# Fitting a helical minibinder to a PepSY-like domain

A glutamate sits on a short helix of this target, with a lysine next door and a patch of hydrophobic side chains close by. The target is a putative beta-lactamase-inhibitor-like, PepSY-like domain-containing protein from Capnocytophaga, and the binder is a helical miniprotein of 92 residues. All structures here were computer models, and all binding outcomes were predicted from them rather than measured.

Target sequence: MKYFLLLIVATLTFSAASAQNKKITFNDLPSEAINYIDNRSLANDITSVWKNTNDNIYTVIFNDGTEIEFNNNGEWKEAKINNEKFSVFLVPEKVLGYIQANYPLESVRKVSRNLDKKGYKTELSNKKELNFDENFNFVKAR

Starting binder: SEEELIREAEEVLKELEEMEREARSDRNLYRQIRELKKFVIYLIFQFKVAKKLKEGERIRLIKRLRRLLKDSKKELKRLKIKVKRLKRRRKK

In silico complex, binder last:
């Protein structure tokens, strides 16, 4: 009963966000995304894998509710984070170091990167948004 | 204590550094060890930050970090098995 309710809640949070998402298998991901996940020993922590048929964005949903979006080339671009290990995997060391030093009680809840301009945007658990440039220097907080 | 947890995490890091050298010939295993090493370094830094916090904040952060360190030790154990298998294959 508990596991059934958890499955429904996880499905509702993601499925309600997009009607164009098609459930796929892990092996249907682009090879770069598969390698990213395998290199971090995360494959056993996956609940479901989805493909948006309109923009070919792939979403991997993990057992803890963490979601990682990959583009069609298998490059991660955005994540909703529920476990600090994903912050370490996704956020450059200098960016994470700044957050650890200045916001020690906060965790990173969202991270995104611009693959063209190489900047990073983070949202902390206190809702503060921090922007970093391509050299990992702090730009601003909002 | 925070000092005890820091020493505990530093022992995990030392083991990972040894395993990293031994696993250089297996690209995937090497990367898995490196990623866990990054995470343990993160934990050590967080324990040090926790020492500077007020008691209530320190207690909450340490409770979370202790759980994360316990999970890292479980992963270390899994990776050790893979390194032992790699060493056997090299000896023939």
């Amino acid at each position: 009963m508990k596991y059934f309710l958890l499955l429904i809640v996880a499905t509702l949070t993601f499925s309600a966000a997009s009607a164009q998402n098609k459930k796929i298998t892990f092996n249907d991901l682009p090879s770069e995304a598969i390698n990213y996940i395998d290199n971090r020993s995360l494959a056993n922590d996956i609940t479901s894998v989805w493909k948006n048929t309109n923009d070919n964005i792939y979403t991997v949903i993990f057992n803890d509710g963490t979601e990682i979006e990959f583009n069609n080339n298998g490059e991660w671009k955005e994540a909703k984070i529920n476990n600090e290990k994903f912050s370490v995997f996704l956020v450059p060391e200098k960016v994470l170091g700044y957050i650890q030093a200045n916001y020690p009680l906060e965790s990173v809840r969202k991270v995104s990167r611009n693959l063209d301009k190489k900047g990073y945007k983070t949202e902390l658990s206190n809702k503060k948004e921090l922007n970093f440039d391509e050299n990992f220097n702090f730009v601003k907080a909002r | 204590s925070e000092e005890e947890l820091i020493r505990e995490a530093e022992e995990v890091l030392k083991e990972l550094e040894e395993m990293e050298r031994e696993a250089r010939s297996d690209r995937n295993l090497y990367r898995q060890i490196r990623e866990l090493k990054k995470f343990v370094i993160y934990l050590i830094f967080q324990f040090k930050v926790a020492k500077k916090l007020k008691e209530g904040e320190r207690i909450r952060l340490i409770k979370r970090l202790r759980r994360l360190l316990k999970d890292s030790k479980k992963e270390l154990k899994r990776l050790k098995i893979k390194v032992k298998r790699l060493k056997r294959r090299r000896k023939k």

The glutamate is the target's Glu84. In the starting model, the binder's second helix ran past it, from the target's Asn39 and Arg40 at one end to Gln100 and Pro104 at the other, with the third helix alongside. A script chose the mutations, and each variant was compared with the working design, the best one up to that point.

## The middle of helix 2

The first variant combined binder mutations Tyr42 to Met, Phe45 to Ser and Leu61 to Phe. Predicted affinity decreased sharply, and the starting design was kept. Tyr42 had hydrogen-bonded to the target's Glu84 and lain against Val88, Leu96 and Gln100. Phe45 had also rested on Gln100, while Leu61, on helix 3, only grazed Pro104.

The variant could not be placed on the target with confidence, so its contacts are unknown. Methionine has neither tyrosine's ring nor its hydroxyl, which makes it a plausible cause, but the other mutations may have contributed.

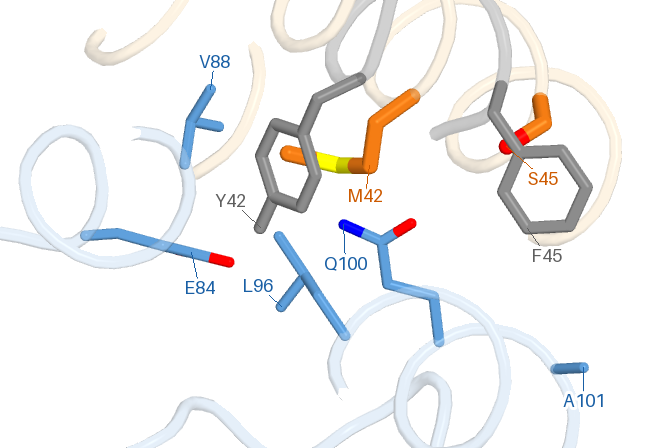
Binder Tyr42 to Met and Phe45 to Ser near the target's Glu84, Val88, Leu96 and Gln100, with old side chains in gray, new ones in orange and target residues in blue. Dashes in these pictures mark polar contacts in a single prediction; the description keeps to bonds found in a majority of the models.

Next came Tyr42 to Phe, Phe45 to Trp and Glu75 to Val. This set was predicted to be very damaging and was dropped. Again the model gave no reliable placement. Phenylalanine keeps the ring at position 42 but lacks the hydroxyl for bonding to Glu84, and tryptophan adds bulk beside Gln100. Glu75 had only brushed the target's Ser41. Both variants had removed Tyr42, which suggests that it mattered, though both had changed Phe45 too.

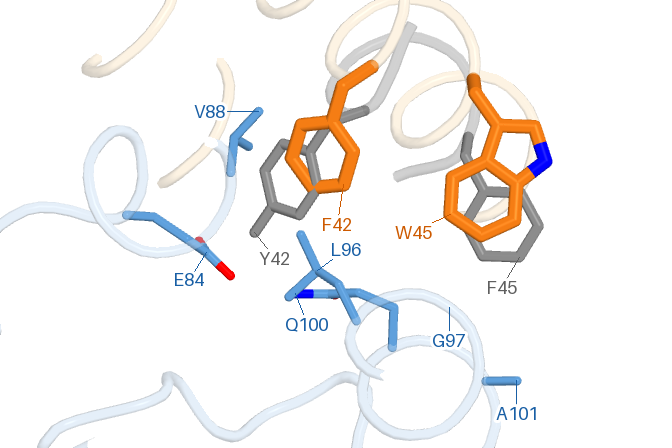
Binder Tyr42 to Phe and Phe45 to Trp, with the target's Glu84, Val88, Leu96 and Gln100.

## The edge around the target's Asp38 and Arg40

Changing the binder's Asn28 to Leu, near the start of helix 2, made predicted binding stronger. The asparagine had hardly reached the target's Asn39, whereas leucine settled against Asp38. Elsewhere, the binder's Gln32 gained a hydrogen bond to the Asp38 backbone, and its Glu75 gained one to Ser41. Leucine favors helices more than asparagine does and offers more nonpolar surface, so it may have steadied this end of the interface. Leu28 joined the working design.

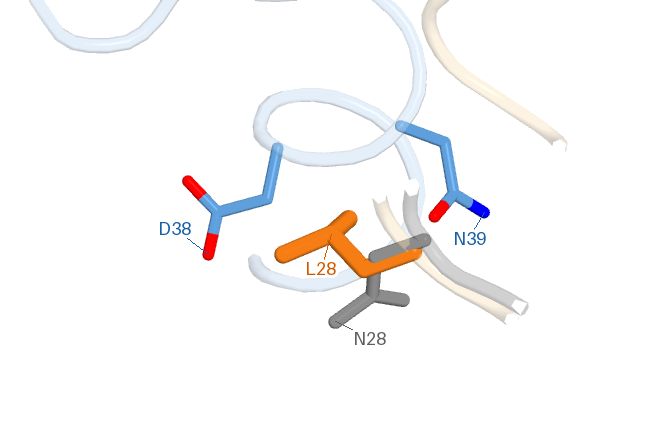
Binder Asn28 to Leu beside the target's Asp38 and Asn39.

With the binder's Glu35 changed to Gln, predicted affinity held about level. Glutamate had formed a salt bridge with the target's Arg40. The neutral glutamine still leaned on Arg40, hydrogen-bonded to its backbone and reached Phe89. The binder's Tyr42 picked up a backbone hydrogen bond with Gln100, while the contacts that had arrived with Leu28 disappeared. Gains and losses apparently balanced, suggesting that the salt bridge was replaceable. The working design kept Glu35.

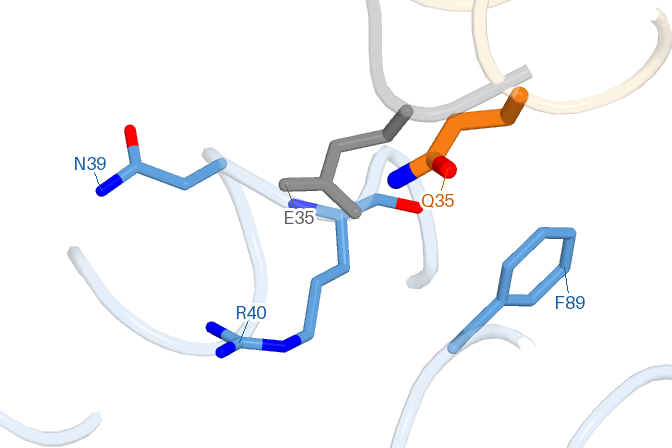
Binder Glu35 to Gln with the target's Asn39, Arg40 and Phe89.

## The surface of the target's Lys85 and Val88

A variant carrying Phe39 to Tyr, Glu57 to Lys and Glu75 to Val was inferior by the score and was set aside. The binder's Phe39 had covered the target's Lys85 and Val88, but tyrosine held only Val88. On helix 3, Lys57 lost the contact that glutamate had made with Leu105, and Val75 could not keep the hydrogen bond to Ser41. The binder's Tyr42 also stopped packing against Glu84. Each mutated position gave something up, so the decline cannot be assigned to any one of them.

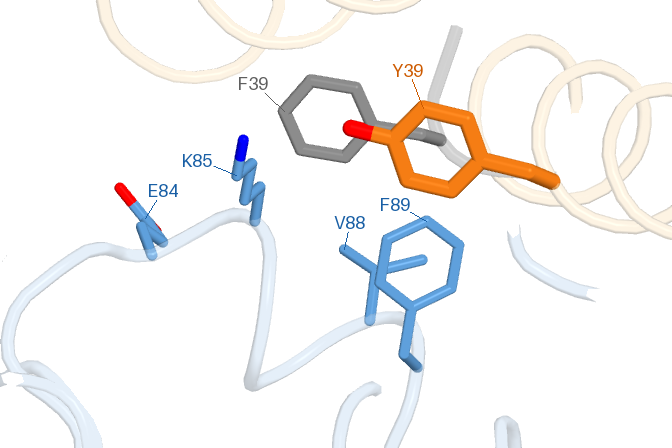
Binder Phe39 to Tyr facing the target's Glu84, Lys85, Val88 and Phe89.

On its own, Phe39 to His was predicted to be harmless, though it offered no gain and was not adopted. Histidine lay on the target's Lys85 and Val88 as phenylalanine had, so a smaller, more polar ring seemed sufficient. The binder's Arg64 gained a hydrogen bond to the Leu105 backbone, while Tyr42 lost its packing on Glu84 and Phe45 drew away from Gln100.

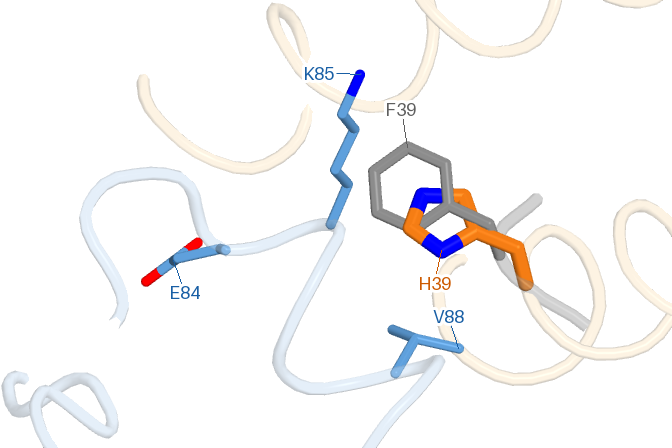
Binder Phe39 to His against the target's Glu84, Lys85 and Val88.

Glu35 to Met, Phe39 to Trp and Leu53 to Glu together weakened predicted binding, and none was retained. Met35 touched the target's Arg40 and Phe89 without a salt bridge. Trp39 spread across Glu84, Lys85 and Val88, and Glu53, in the binder's loop, stayed against Leu105 as leucine had.

Farther off, the binder's Leu28 and Gln32 left Asp38, and its Glu75 lost the bond to Ser41. The same losses had been tolerated with Gln35, so they are an incomplete explanation. Tryptophan's bulk or a new charge beside the hydrophobic Leu105 may have added a cost.

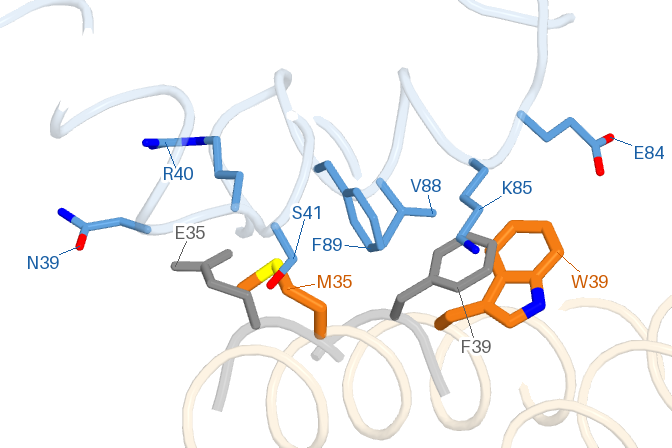
Binder Phe39 to Trp and Glu35 to Met, with target residues including Arg40, Lys85, Val88 and Phe89.

## Where helix 3 meets the target's Glu84

Swapping the binder's Leu65 for Met left predicted affinity essentially unchanged. Both side chains only skimmed the target's Glu84, so the exchange of one hydrophobic residue for another had little to act on. The binder's Lys38 came near the like-charged Arg40 of the target, and Tyr42 lost its packing on Glu84, neither with an evident net penalty. Leu65 stayed.

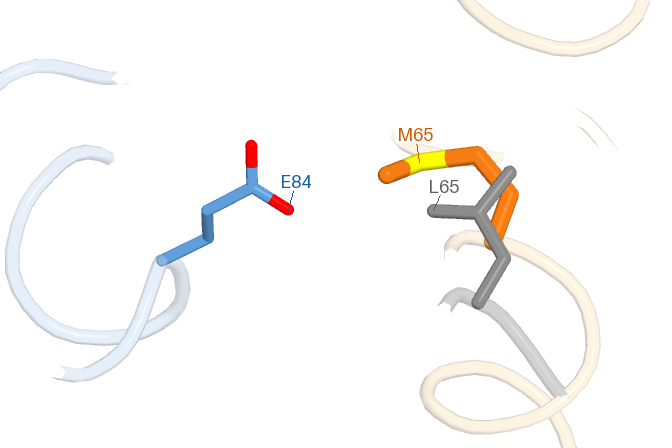
Binder Leu65 to Met near the target's Glu84.

The neighboring mutation, Arg64 to Met, was predicted to be harmful. The binder's arginine had lain along the target's Glu84 and formed a salt bridge with it. Methionine is also long and flexible, but it is uncharged, and it made no lasting contact with the target. Length alone apparently could not hold this position.

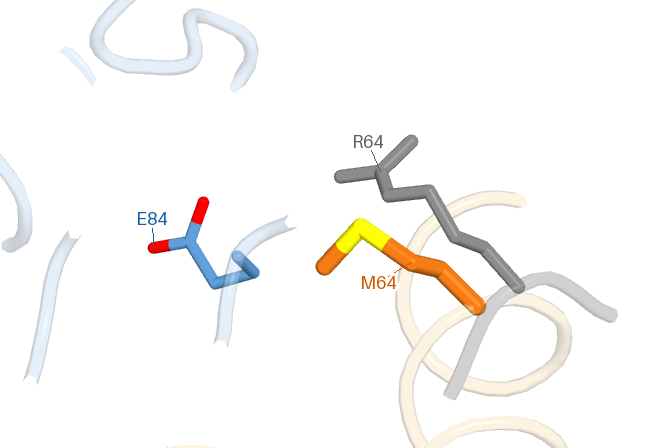
Binder Arg64 to Met opposite the target's Glu84.

Predicted affinity also decreased when Arg64 was changed to Glu. The new side chain carried the same charge as the target's Glu84 and found no stable partner. Since the neutral methionine had also fared worse, the simplest inference is that losing arginine's interaction was costly even without repulsion. The working design kept Arg64.

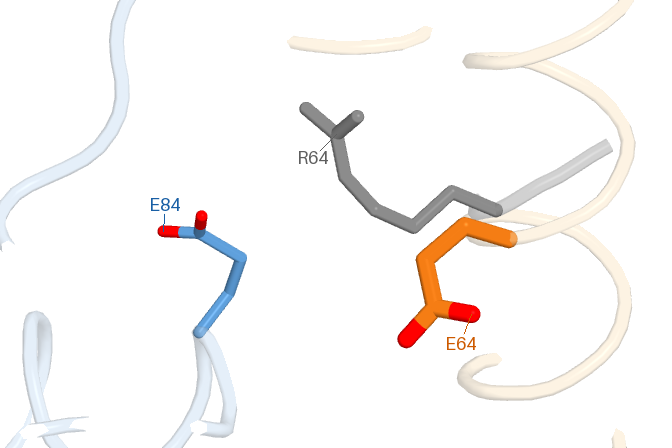
Binder Arg64 to Glu opposite the target's Glu84.

## The flank from the target's Gln100 to Leu105

Phe45 to Leu, on the binder's helix 2, was predicted to be tolerated, without an advantage that would carry it forward. Phenylalanine had rested on the target's Gln100, while the smaller leucine scarcely reached it, and Tyr42 again lost its packing on Glu84. The ring at position 45 therefore seemed to contribute little. This points somewhat more toward Tyr42 in the first two variants, although serine and tryptophan were more drastic replacements than leucine.

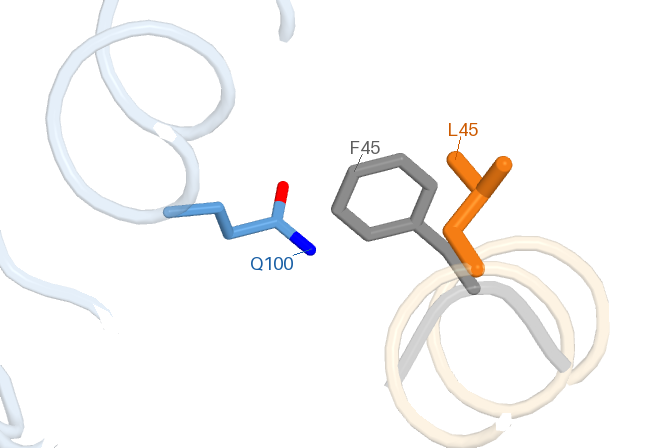
Binder Phe45 to Leu beside the target's Gln100.

Shortening the binder's Glu57 to Asp made no real difference to predicted binding. Both side chains sat against the target's Leu105 and carried the same charge, so the extra methylene appeared unnecessary. Glutamate remained in the working design.

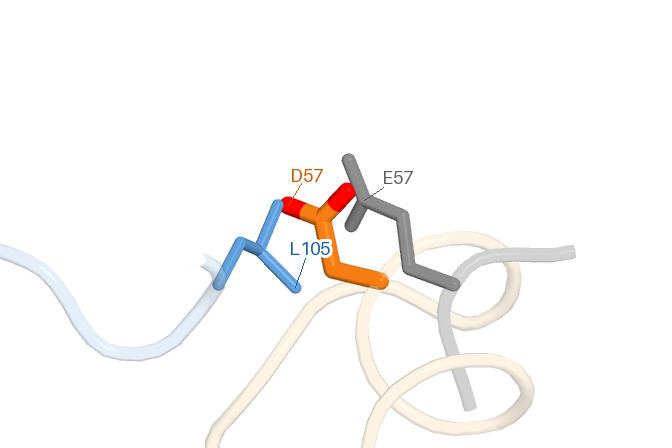
Binder Glu57 to Asp against the target's Leu105.

## The target's Ser41 and Phe89

Glu35 to Asn increased predicted affinity and was taken into the working design. The binder's shorter, neutral side chain gave up the salt bridge to the target's Arg40 and lay against Phe89, and the whole binder shifted. Its Arg31 moved from the target's Asn39 to Ser41, Tyr42 gained a backbone hydrogen bond with Gln100, and Leu61 closed onto Pro104. The binder's Leu28 and Gln32 let go of Asp38.

Glutamine had also removed the charge and reached Phe89, with no net benefit. The shorter reach of asparagine may therefore have been what allowed a better overall seating.

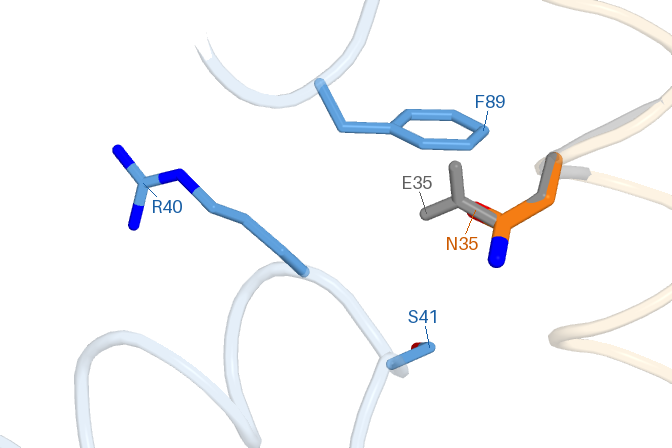
Binder Glu35 to Asn with the target's Arg40, Ser41 and Phe89, the old binder laid onto the new pose.

The combination of Arg31 to Gly, Glu57 to Asp and Glu75 to Asp was superior by the score, and all three mutations were carried forward. The binder's Arg31 had pressed on the target's Ser41, which glycine only grazed. Asp57 kept the contact with Leu105. In the shifted pose, Glu75 had formed a salt bridge with the target's Lys85, and Asp75 preserved it.

These contacts do not explain the gain. Asp57 alone had been neutral before the shift, but none of the three was tested separately in this pose.

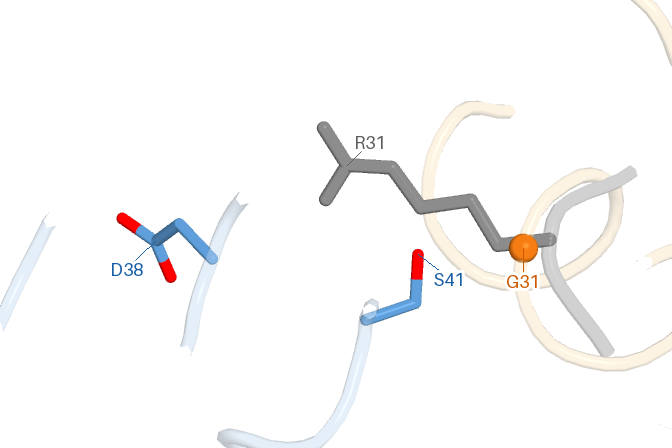
Binder Arg31 to Gly near the target's Asp38 and Ser41.

## The rim of the interface

Replacing the binder's Lys74 with Arg had no appreciable effect on predicted affinity. Neither side chain on this part of helix 3 made a persistent contact with the target, and the charge was unchanged, so a neutral result made chemical sense. Lys74 was retained.

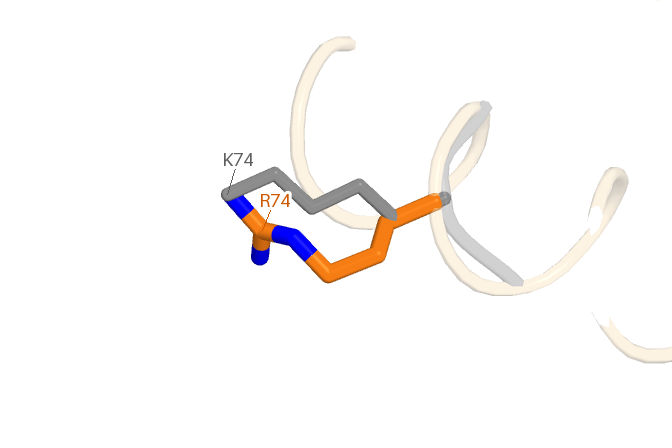
Binder Lys74 to Arg, with no target residue close enough to be drawn.

Gln46 to Met, on the binder's helix 2, came out about even by the score. Glutamine had hydrogen-bonded to the target's Gln100 and to the backbone of Pro104. Methionine lost those bonds but lay against both residues, while Tyr42 lost its backbone bond with Gln100. Nonpolar contact may have compensated for the missing polar interactions. Gln46 stayed.

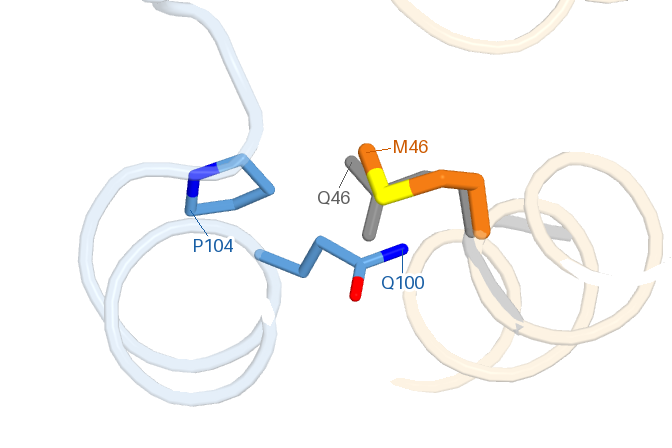
Binder Gln46 to Met with the target's Gln100 and Pro104.

## What the target asks of a binder

The best design overall carried Asn28 to Leu, Arg31 to Gly, Glu35 to Asn, Glu57 to Asp and Glu75 to Asp. Its predicted binding was far stronger than that of the start, and its interface was modeled with confidence.

Final binder: SEEELIREAEEVLKELEEMEREARSDRLLYGQIRNLKKFVIYLIFQFKVAKKLKEGDRIRLIKRLRRLLKDSKKDLKRLKIKVKRLKRRRKK

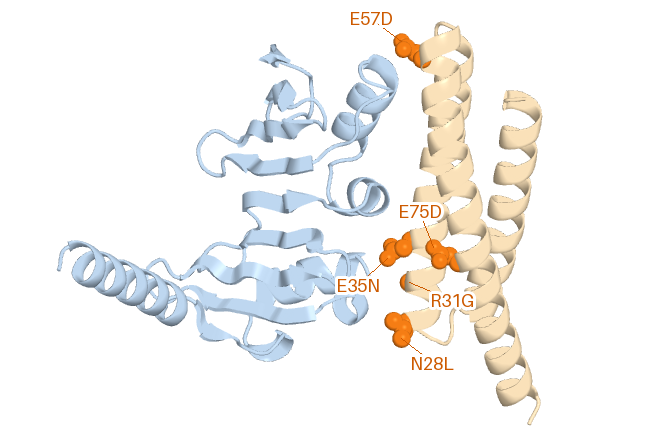
The final complex, with the target in pale blue, the binder in pale orange and the side chains that differ from the start as orange spheres.

The predictions favor a binder built around the target's Glu84. The binder's Arg64 supplied a salt bridge to it and, in the final model, also bonded to the backbone of Pro104 and Leu105. Tyr42 offered Glu84 a hydrogen bond while covering Val88, Leu96 and Gln100. The evidence for arginine is direct, whereas tyrosine was only ever replaced alongside other residues.

Toward one end, the models favor leucine at binder position 28, which ended up against the target's Asn44, and a short neutral amide at 35, where asparagine met Phe89 and the Arg40 backbone. An acidic side chain at 75 paired with Lys85. Toward the other end, the binder's nonpolar Val49, Leu53 and Leu61 gathered on Pro104, with Asp57 against Leu105.

There was latitude for Phe or His at binder position 39, Phe or Leu at 45, Gln or Met at 46, and Glu or Asp at 57. The predictions argue against giving up the arginine at 64, and they counsel caution about replacing Tyr42 or putting a larger ring at 39. A salt bridge to the target's Arg40 did not need preserving, since predicted binding improved in a pose that did without it.